# An antibody Fv against a HicA family toxin

The surface we followed ran across helices and strands of a HicA family toxin, from a type II toxin-antitoxin system. The binder, an antibody Fv, covered basic and aromatic residues, an exposed strand, a short turn and an acidic helix.

Target sequence: MGRREKLLARIRNNPKGVRFEDLTKLLEWYGFELKRVKGSHHAYTRGCHNLIVPKRKPHLHSYVVKDALKILDELLEDEEDG

Starting design: VH: QVQLVQSGAEVKKPGSSVKVSCKASGGRLSSSQISWVRQAPGQGLEWMGWIGVSRGNTNYAQKFQGRVIITADESSNTAYMELNSLKSEDTAVYYCAKPYIQRPDDDSPAIYINLAIWGQGTMVTVSS VL: DIVLTQTPLSLPVSLGDQASISCRSSQSLQNVEGKNFLHWYLQKPGQSPKLLIYKASNRLSGVPDRFSGSGSGTDFTLKISRVEAEDLGVYFCSQDLQNGPYTFGAGTKLELK

Backbone model:
Amino acid sequence: MGRREKLLARIRNNPKGVRFEDLTKLLEWYGFELKRVKGSHHAYTRGCHNLIVPKRKPHLHSYVVKDALKILDELLEDEEDG
Amino acid sequence: QVQLVQSGAEVKKPGSSVKVSCKASGGRLSSSQISWVRQAPGQGLEWMGWIGVSRGNTNYAQKFQGRVIITADESSNTAYMELNSLKSEDTAVYYCAKPYIQRPDDDSPAIYINLAIWGQGTMVTVSS
Amino acid sequence: DIVLTQTPLSLPVSLGDQASISCRSSQSLQNVEGKNFLHWYLQKPGQSPKLLIYKASNRLSGVPDRFSGSGSGTDFTLKISRVEAEDLGVYFCSQDLQNGPYTFGAGTKLELK
């Protein structure tokens, strides 16, 4: 199991305990790009998928994490060769 | 490899509509964003909009807002672009395009490469 | 919308020449992490555009190493070290900094003298 899959599993198991740096690393590993930053709001985009990740300590709001996981689950149902 | 195959050329009268199809083979469209880009004869490329296939959300270029409708049918693996109220200025080749996701290995970030795979184009001629 | 200005619009060459094409953006195409959302395409007559370079400097697989992209922010360059007949056509820069609108330069026609 690679580092990306281990991070995903950890975040799935405890969405209330997720740091900003962990979620944004996960998003980048799945091809999201940071497009804009306005205040604490970090806009991550991959094509038609857009997520606003408000930076917050010690942990992100769990709804932000759950929204991200829902998108990643959708992407993982598809497999692209290449 | 994923390929995009578009419907054939069309000749249309002003005031009518055209609907161009874009079918994927060798892969699914379901998680993809499909963009439509046109090119008038001897001119540059003009982005018209995109659709997120699975969610059905769209983003249209302001110039085409109200005249363009982009749709997708996951069951047929096909995206569509409909342009209404055609004018002679709409004479162009219409392309669909999709991203390519490169995954070097399991421990590296995926690389999202937008507008990487293009259909062959569909000529739409609007003449009186 | 972000305007991309290409120069020159026509670039006559002999085979074996070095070619250089410029793309200037009305706004920075760089995100906060330093990535540049500028891409280069070649379109041959009667064909769809083909992606050559993504994110300013990365060659797509199968693109010969005589093609190189450089630049950042608002100023970008595509170079061809030794032009071959298969390189003739129209080159476009494009940007996708935001999730729309996407924009293209007007194109540079690389053609024989």
């Amino acid at each position: 199991m690679g580092r990306r899959e281990k991070l995903l599993a950890r975040i799935r198991n405890n969405p209330k305990g997720v740091r900003f740096e962990d979620l944004t690393k996960l998003l980048e590993w799945y091809g999201f790009e940071l497009k804009r930053v306005k205040g604490s709001h970090h806009a991550y985009t991959r094509g038609c998928h857009n997520l606003i990740v408000p930076k917050r300590k010690p942990h992100l709001h769990s709804y932000v994490v759950k929204d991200a996981l829902k998108i990643l689950d959708e992407l993982l149902e598809d497999e692209e060769d290449g | 490899q994923v390929q995009l195959v578009q419907s054939g050329a069309e000749v249309k009268k002003p005031g009518s509509s055209v609907k161009v199809s874009c079918k994927a083979s060798g892969g699914r469209l379901s998680s993809s964003q499909i963009s439509w880009v046109r090119q008038a004869p001897g001119q540059g490329l003009e982005w018209m909009g995109w659709i997120g296939v699975s969610r059905g959300n769209t983003n249209y270029a302001q110039k085409f807002q109200g005249r363009v409708i982009i749709t997708a049918d996951e069951s047929s693996n096909t995206a569509y672009m409909e342009l209404n109220s055609l004018k002679s200025e709409d004479t162009a080749v219409y392309y669909c395009a999709k991203p390519y996701i490169q995954r070097p290995d399991d421990d590296s970030p995926a690389i999202y490469i937008n507008l990487a795979i293009w259909g062959q184009g569909t000529m739409v001629t609007v003449s009186s | 919308d972000i305007v991309l200005t290409q120069t020159p619009l026509s670039l006559p060459v002999s085979l074996g020449d070095q070619a250089s094409i410029s793309c200037r953006s009305s706004q920075s195409l760089q995100n906060v992490e330093g990535k540049n959302f500028l891409h280069w395409y070649l379109q041959k007559p009667g064909q769809s555009p083909k992606l050559l370079i993504y994110k300013a400097s990365n060659r797509l697989s199968g693109v010969p190493d005589r093609f190189s992209g450089s630049g950042s922010g608002t100023d970008f360059t595509l170079k061809i070290s030794r032009v071959e007949a298969e390189d003739l056509g129209v080159y476009f820069c494009s940007q996708d900094l935001q999730n729309g609108p996407y924009t293209f330069g007007a194109g540079t026609k690389l053609e024989l003298k």

All structures and binding verdicts here came from computed predictions of the interface, not from measurement. H: and L: mark the binder's heavy and light chains, numbered sequentially; unprefixed residues are the target's. Each step modified the reference, the best design so far.

## Step 1: L:N31S

We began in CDR-L1, where L:Asn31 hydrogen-bonded to the backbone of Leu34. The substitution was predicted to improve binding and became the reference. Serine only grazed Leu34, so the contacts left the gain unexplained.

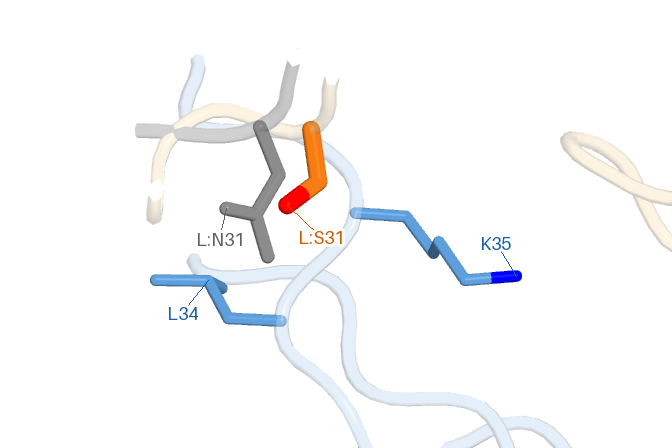
L:N31S near Leu34 and Lys35, with the old side chain gray, the new one orange and target residues blue. Dashes in these pictures mark polar contacts in a single prediction; a bond that most other predictions lack is treated as absent in the text.

## Step 2: H:S31D + H:Y100M

H:Ser31 lay against Leu75 and Asp78 on the acidic helix, and H:Tyr100 against Asp81 and Gly82. Predicted affinity decreased. Aspartate hydrogen-bonded to His49 but sat near Glu74 and Asp78, while methionine found no stable partner. Repulsion or the lost tyrosine contacts could have been responsible.

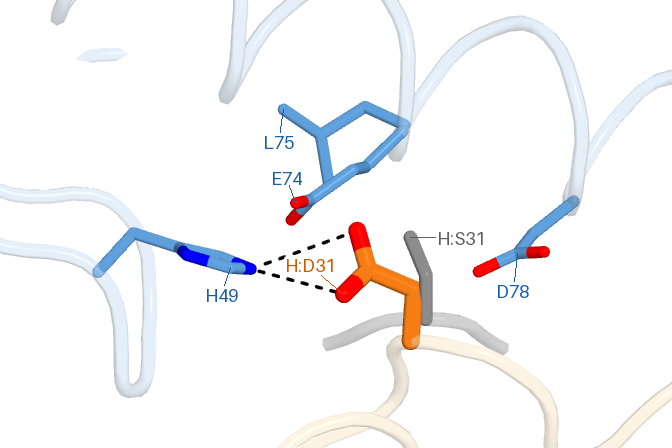
H:S31D with His49, Glu74, Leu75 and Asp78.

## Step 3: H:S32F + H:A110L

H:Ser32 had no lasting contact. In CDR-H3, H:Ala110 touched Tyr30 and shared a backbone hydrogen bond with Trp29. The pair outperformed the reference in silico and replaced it. Leucine kept both interactions and reached Arg4, while phenylalanine brushed Glu79. Fuller nonpolar packing may have helped, though neither substitution was tested alone.

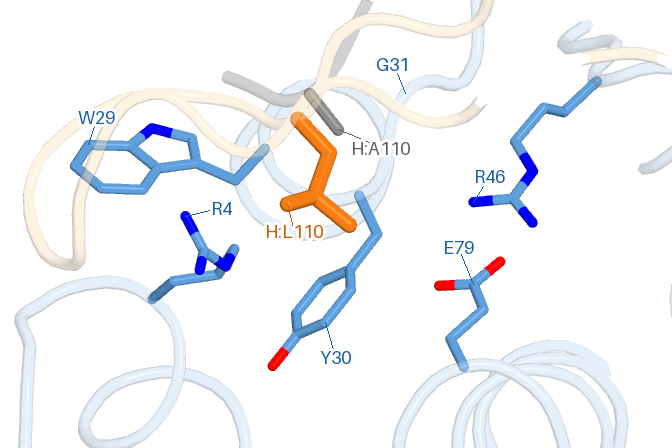
H:A110L with Arg4, Trp29 and Tyr30.

## Step 4: H:Q102L + H:D107N + L:E33Q + L:L97F

H:Gln102 had no steady partner, and H:Asp107 touched Arg3 and bonded to its backbone. L:Glu33 rested on Leu34 near the acidic Glu28 and Glu33, while L:Leu97 made a backbone hydrogen bond to Lys35.

Predicted affinity increased, and all four were carried forward. L:Gln33 hydrogen-bonded to Glu28, and L:Phe97 added packing against Lys35. H:Asn107 still touched Arg3 without the bond; H:Leu102 remained unengaged. Trading repulsion for a hydrogen bond plausibly contributed, as did covering lysine's hydrocarbon stem.

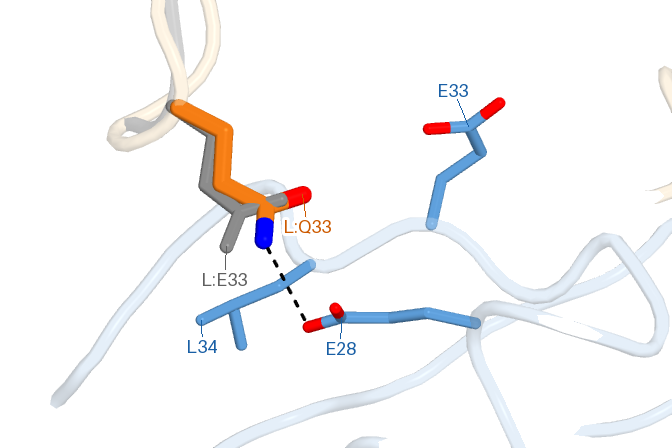
L:E33Q with Glu28, Glu33 and Leu34.

## Step 5: H:S30D + L:F37L

H:Ser30 skimmed Asp78, and L:Phe37 lay across Glu33 and Lys35. Predicted affinity was essentially unchanged, so the reference stayed. Leucine kept both contacts, suggesting the ring was dispensable. Aspartate sat against Asp78, a like-charge pairing tolerated in this combination.

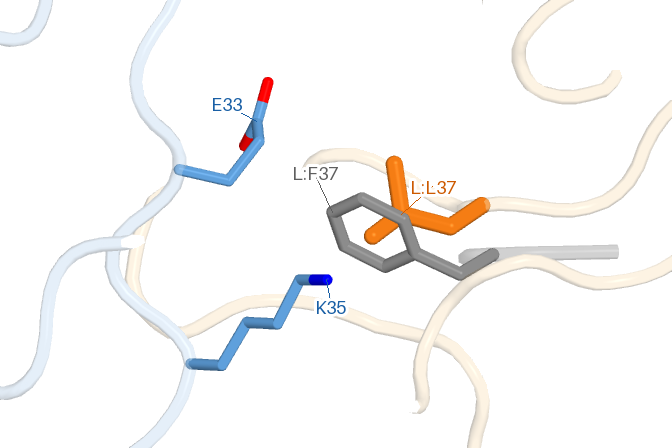
L:F37L with Glu33 and Lys35.

## Step 6: H:Q33P

Now to the turn, where H:Gln33 touched Gly47 and Cys48 and hydrogen-bonded to the latter's backbone. The variant matched the reference in silico. Proline preserved the packing without the bond, which therefore seemed to matter little.

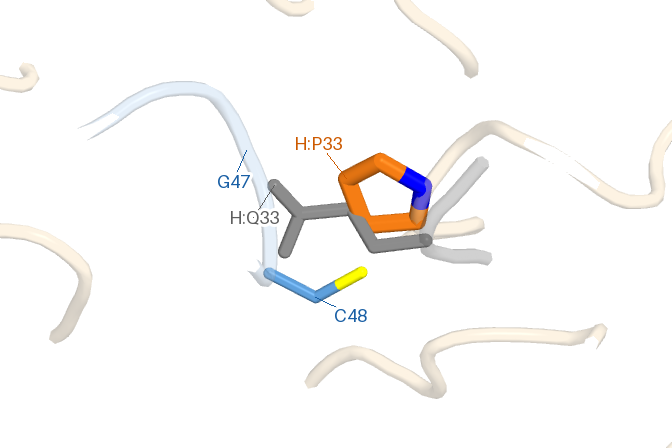
H:Q33P with Gly47 and Cys48.

## Step 7: H:Q33T + H:Y112F + L:V32K + L:N99W

Around that turn, H:Gln33 held Cys48, H:Tyr112 covered Arg46 and Gly47, and L:Asn99 bonded to Gly47's backbone. L:Val32 touched Leu34 and Lys35. No appreciable change in binding was predicted.

Threonine retained the Cys48 bond, and phenylalanine kept tyrosine's contacts. Tryptophan spread over Thr45 and Cys48 through Asn50, but lysine touched only Leu34, and the L:Lys55 salt bridge to Glu33 disappeared. Gains and losses may have cancelled.

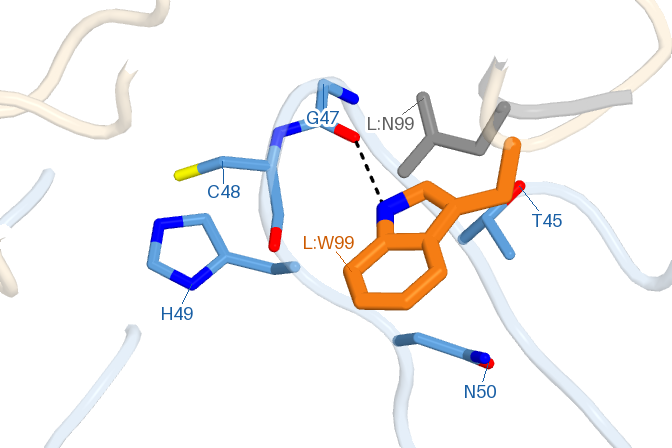
L:N99W with Thr45, Gly47, Cys48, His49 and Asn50.

## Step 8: H:F32S + H:Q33V + H:L110A + L:S31N

H:Phe32 brushed Cys48 and Glu79, H:Gln33 held the turn, H:Leu110 touched Arg4 and Tyr30, and L:Ser31 now met Lys35. Predicted affinity decreased sharply.

Alanine lost Arg4, as did the neighbouring H:Asp105 and H:Ser108. H:Ser32 disengaged, and L:Asn31 returned to Leu34. Valine packed much like the tolerated proline, so undoing three earlier substitutions seemed the likelier cause.

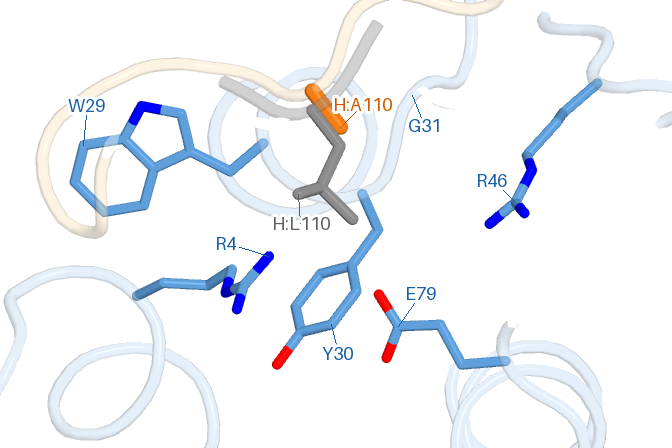
H:L110A with Arg4, Trp29 and Tyr30.

## Step 9: H:S31I + H:D106I

H:Ser31 touched Leu75 and Asp78, bonding to the latter through its backbone; H:Asp106 only skirted Gly2, Arg3, Arg4 and Trp29. Predicted affinity held about level. H:Ile31 kept the packing without the bond, while H:Ile106 met Gly2 and formed a backbone bond with Arg3, perhaps an even trade.

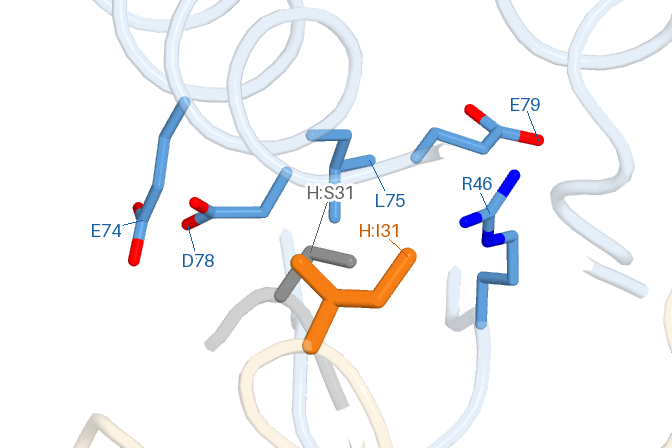
H:S31I with Glu74, Leu75 and Asp78.

## Step 10: H:R55T + H:Y112G

H:Arg55 lay on His49 and formed a salt bridge with Glu74; H:Tyr112 covered Arg46 and Gly47. This pair underperformed in silico. Threonine hardly reached Cys48 or His49, glycine lost contact, and H:Gln33 released Cys48. Stripping two long side chains probably left the turn poorly supported.

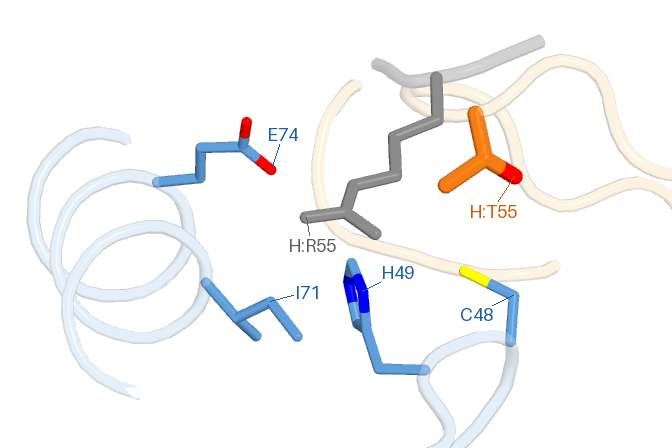
H:R55T with Cys48, His49, Ile71 and Glu74.

## Step 11: H:G52I + L:F37D

H:Gly52 just reached Cys48, while L:Phe37 spanned Glu33 and Lys35. The design performed comparably to the reference in silico. Isoleucine settled against Cys48. Aspartate formed a salt bridge with Lys35 but approached Glu33, so attraction and repulsion may have balanced.

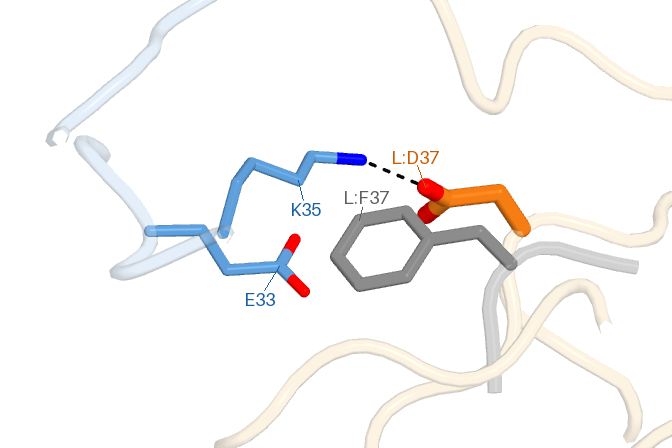
L:F37D with Glu33 and Lys35.

## Step 12: H:N107F + H:S108T + H:Y112I + L:L97 restored by L:F97L

H:Asn107 touched Arg3, H:Ser108 made a backbone bond to Arg4, H:Tyr112 covered Arg46 and Gly47, and L:Phe97 lay against Lys35. Together, the substitutions were predicted to impair binding severely.

The first two preserved their contacts. Isoleucine exchanged Gly47 for Gly31, and leucine lost the Lys35 packing, while L:Ser31 and L:Val32 also loosened from Lys35. Losing both aromatic rings was a plausible cause.

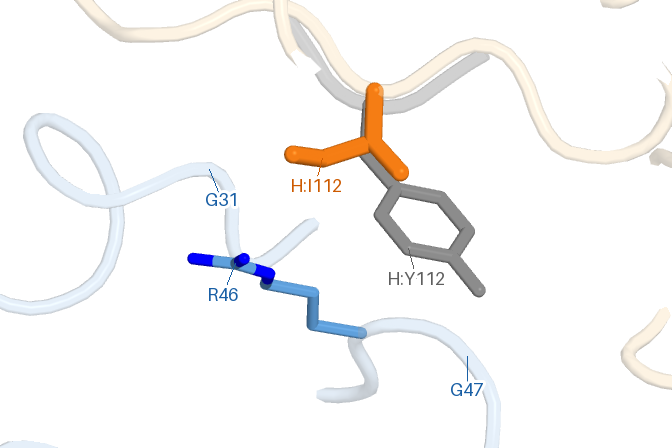
H:Y112I with Gly31, Arg46 and Gly47.

## Step 13: H:F32V + H:D105S + H:L110I + L:N99G

H:Phe32 made only glancing contacts, H:Asp105 and H:Leu110 engaged Arg4, and L:Asn99 bonded to Gly47. The predicted effect on binding was negligible.

Valine and serine had no stable partners, and glycine grazed Gly47. Isoleucine kept Trp29 and Tyr30 but not Arg4. New contacts, including a salt bridge from H:Lys98 to Asp81, may have compensated.

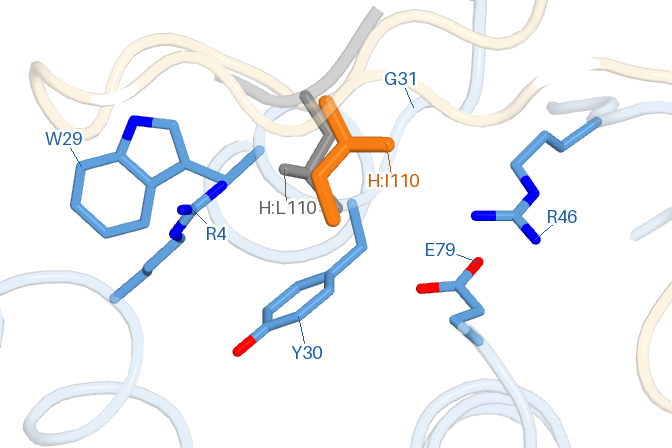
H:L110I with Arg4, Trp29 and Tyr30.

## Step 14: L:S31Y

Back on the strand, L:Ser31 rested against Lys35. Predicted affinity hardly moved. Tyrosine covered Glu33 through Lys35 and hydrogen-bonded to Thr45, but L:Asp96 and L:Phe97 lost their backbone bonds to Lys35. The larger residue apparently displaced about as much as it added.

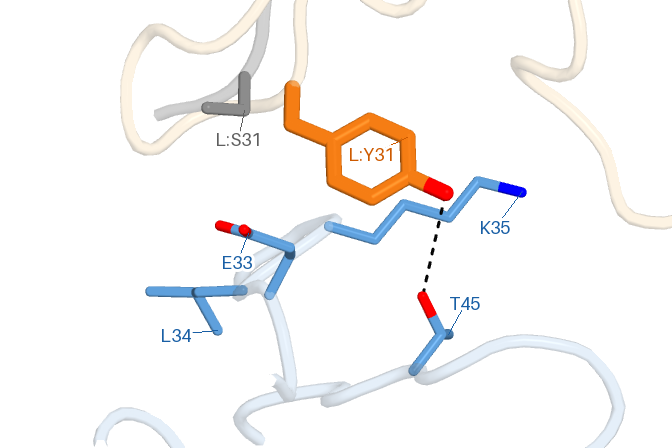
L:S31Y with Glu33, Leu34, Lys35 and Thr45.

## Step 15: H:W50M + H:L110D + L:V32Y + L:D96W

H:Trp50 touched Cys48, and H:Leu110 touched Arg4 and Tyr30. L:Val32 and L:Asp96 both made backbone bonds to Lys35. The combination was predicted to impair binding.

Aspartate gained a salt bridge with Arg4, and tyrosine reached Arg36 and Val37. However, methionine lost Cys48, and L:Trp96 scarcely met Lys35. Those losses, or a charge placed against Tyr30, may have outweighed the additions.

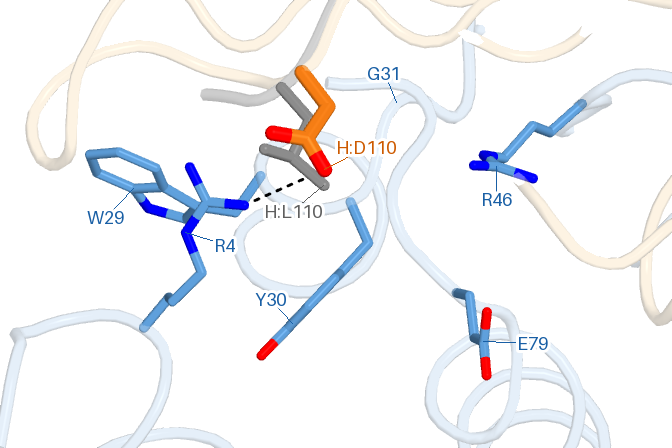
H:L110D with Arg4, Trp29 and Tyr30.

## Step 16: H:S31G + H:Y112Q + L:S31T + L:F37W

H:Ser31 touched Leu75 and Asp78, H:Tyr112 covered Arg46 and Gly47, and both light-chain residues met Lys35. In silico, the variant underperformed.

Threonine and tryptophan kept their packing, the latter adding a bond to Glu33. Glycine made only backbone bonds, to His49 and Asp78, and glutamine bonded to Arg46 but abandoned Gly47. Reduced heavy-chain packing possibly cost more than the new bonds supplied.

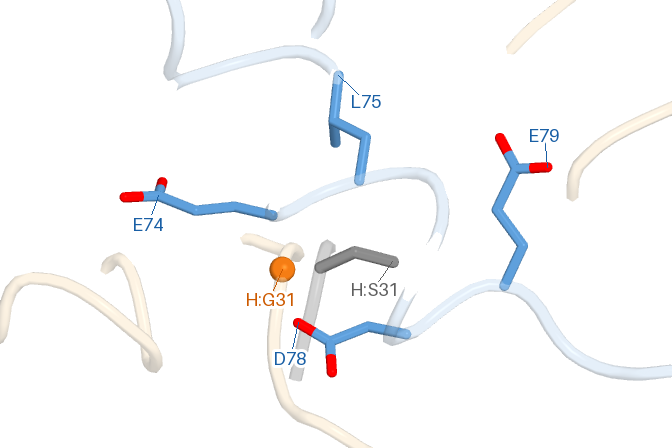
H:S31G with Glu74, Leu75 and Asp78.

## Step 17: H:S31A + H:I101R + L:V32I + L:K35Y

H:Ser31 sat on the acidic helix, H:Ile101 skimmed Arg46 and Glu80, L:Val32 held Leu34 and Lys35, and L:Lys35 formed a salt bridge with Glu33. Predicted affinity decreased.

Alanine preserved serine's contacts. Arginine reached Asp78 and Glu79 but approached Arg46, and CDR-H3 lost contacts with Arg3 and Arg4. Isoleucine lost Lys35, and tyrosine gave up the salt bridge. Unfavorable charge changes may have contributed.

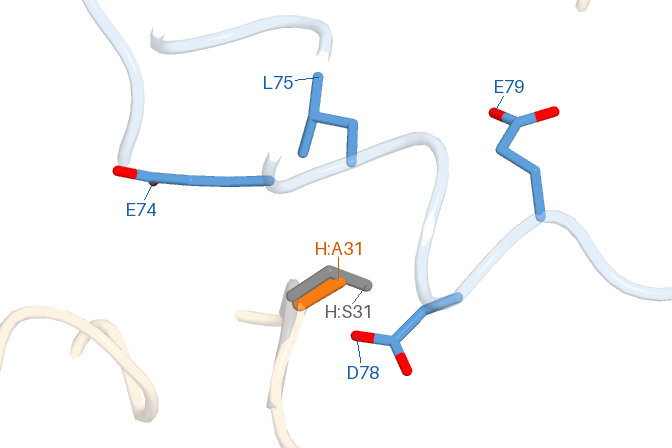
H:S31A with Glu74, Leu75 and Asp78.

## What the predictions favored

The best design was the reference from step 4, carrying H:S32F + H:Q102L + H:D107N + H:A110L + L:N31S + L:E33Q + L:L97F. It far outperformed the start in silico, with a confidently predicted interface.

Final design: VH: QVQLVQSGAEVKKPGSSVKVSCKASGGRLSSFQISWVRQAPGQGLEWMGWIGVSRGNTNYAQKFQGRVIITADESSNTAYMELNSLKSEDTAVYYCAKPYILRPDDNSPLIYINLAIWGQGTMVTVSS VL: DIVLTQTPLSLPVSLGDQASISCRSSQSLQSVQGKNFLHWYLQKPGQSPKLLIYKASNRLSGVPDRFSGSGSGTDFTLKISRVEAEDLGVYFCSQDFQNGPYTFGAGTKLELK

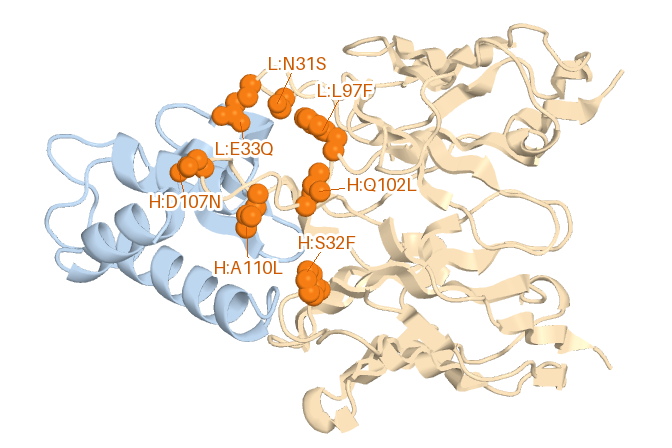
The final complex, with the target pale blue, the binder pale orange and side chains differing from the start as orange spheres.

So what did this target want? Since most substitutions came in groups, these preferences remain inferences. At Trp29 and Tyr30, the predictions favored leucine, or a similar aliphatic residue, at H:110. Over Arg46 and Gly47 they favored an aromatic at H:112, with H:Trp50 beside Cys48 and H:Arg55 reaching Glu74.

Along the strand, they favored a neutral polar residue at L:33 facing Glu28, phenylalanine at L:97 against Lys35, and L:Lys35 paired with Glu33. Serine beat asparagine at L:31, where tyrosine added nothing. H:33 and L:37 tolerated variety.

The choices to avoid, by these predictions, were aspartate at H:31 beside the acidic helix, arginine at H:101 beside Arg46, alanine or aspartate at H:110, and loss of the ring at H:112. Extra contacts alone did not ensure higher predicted affinity.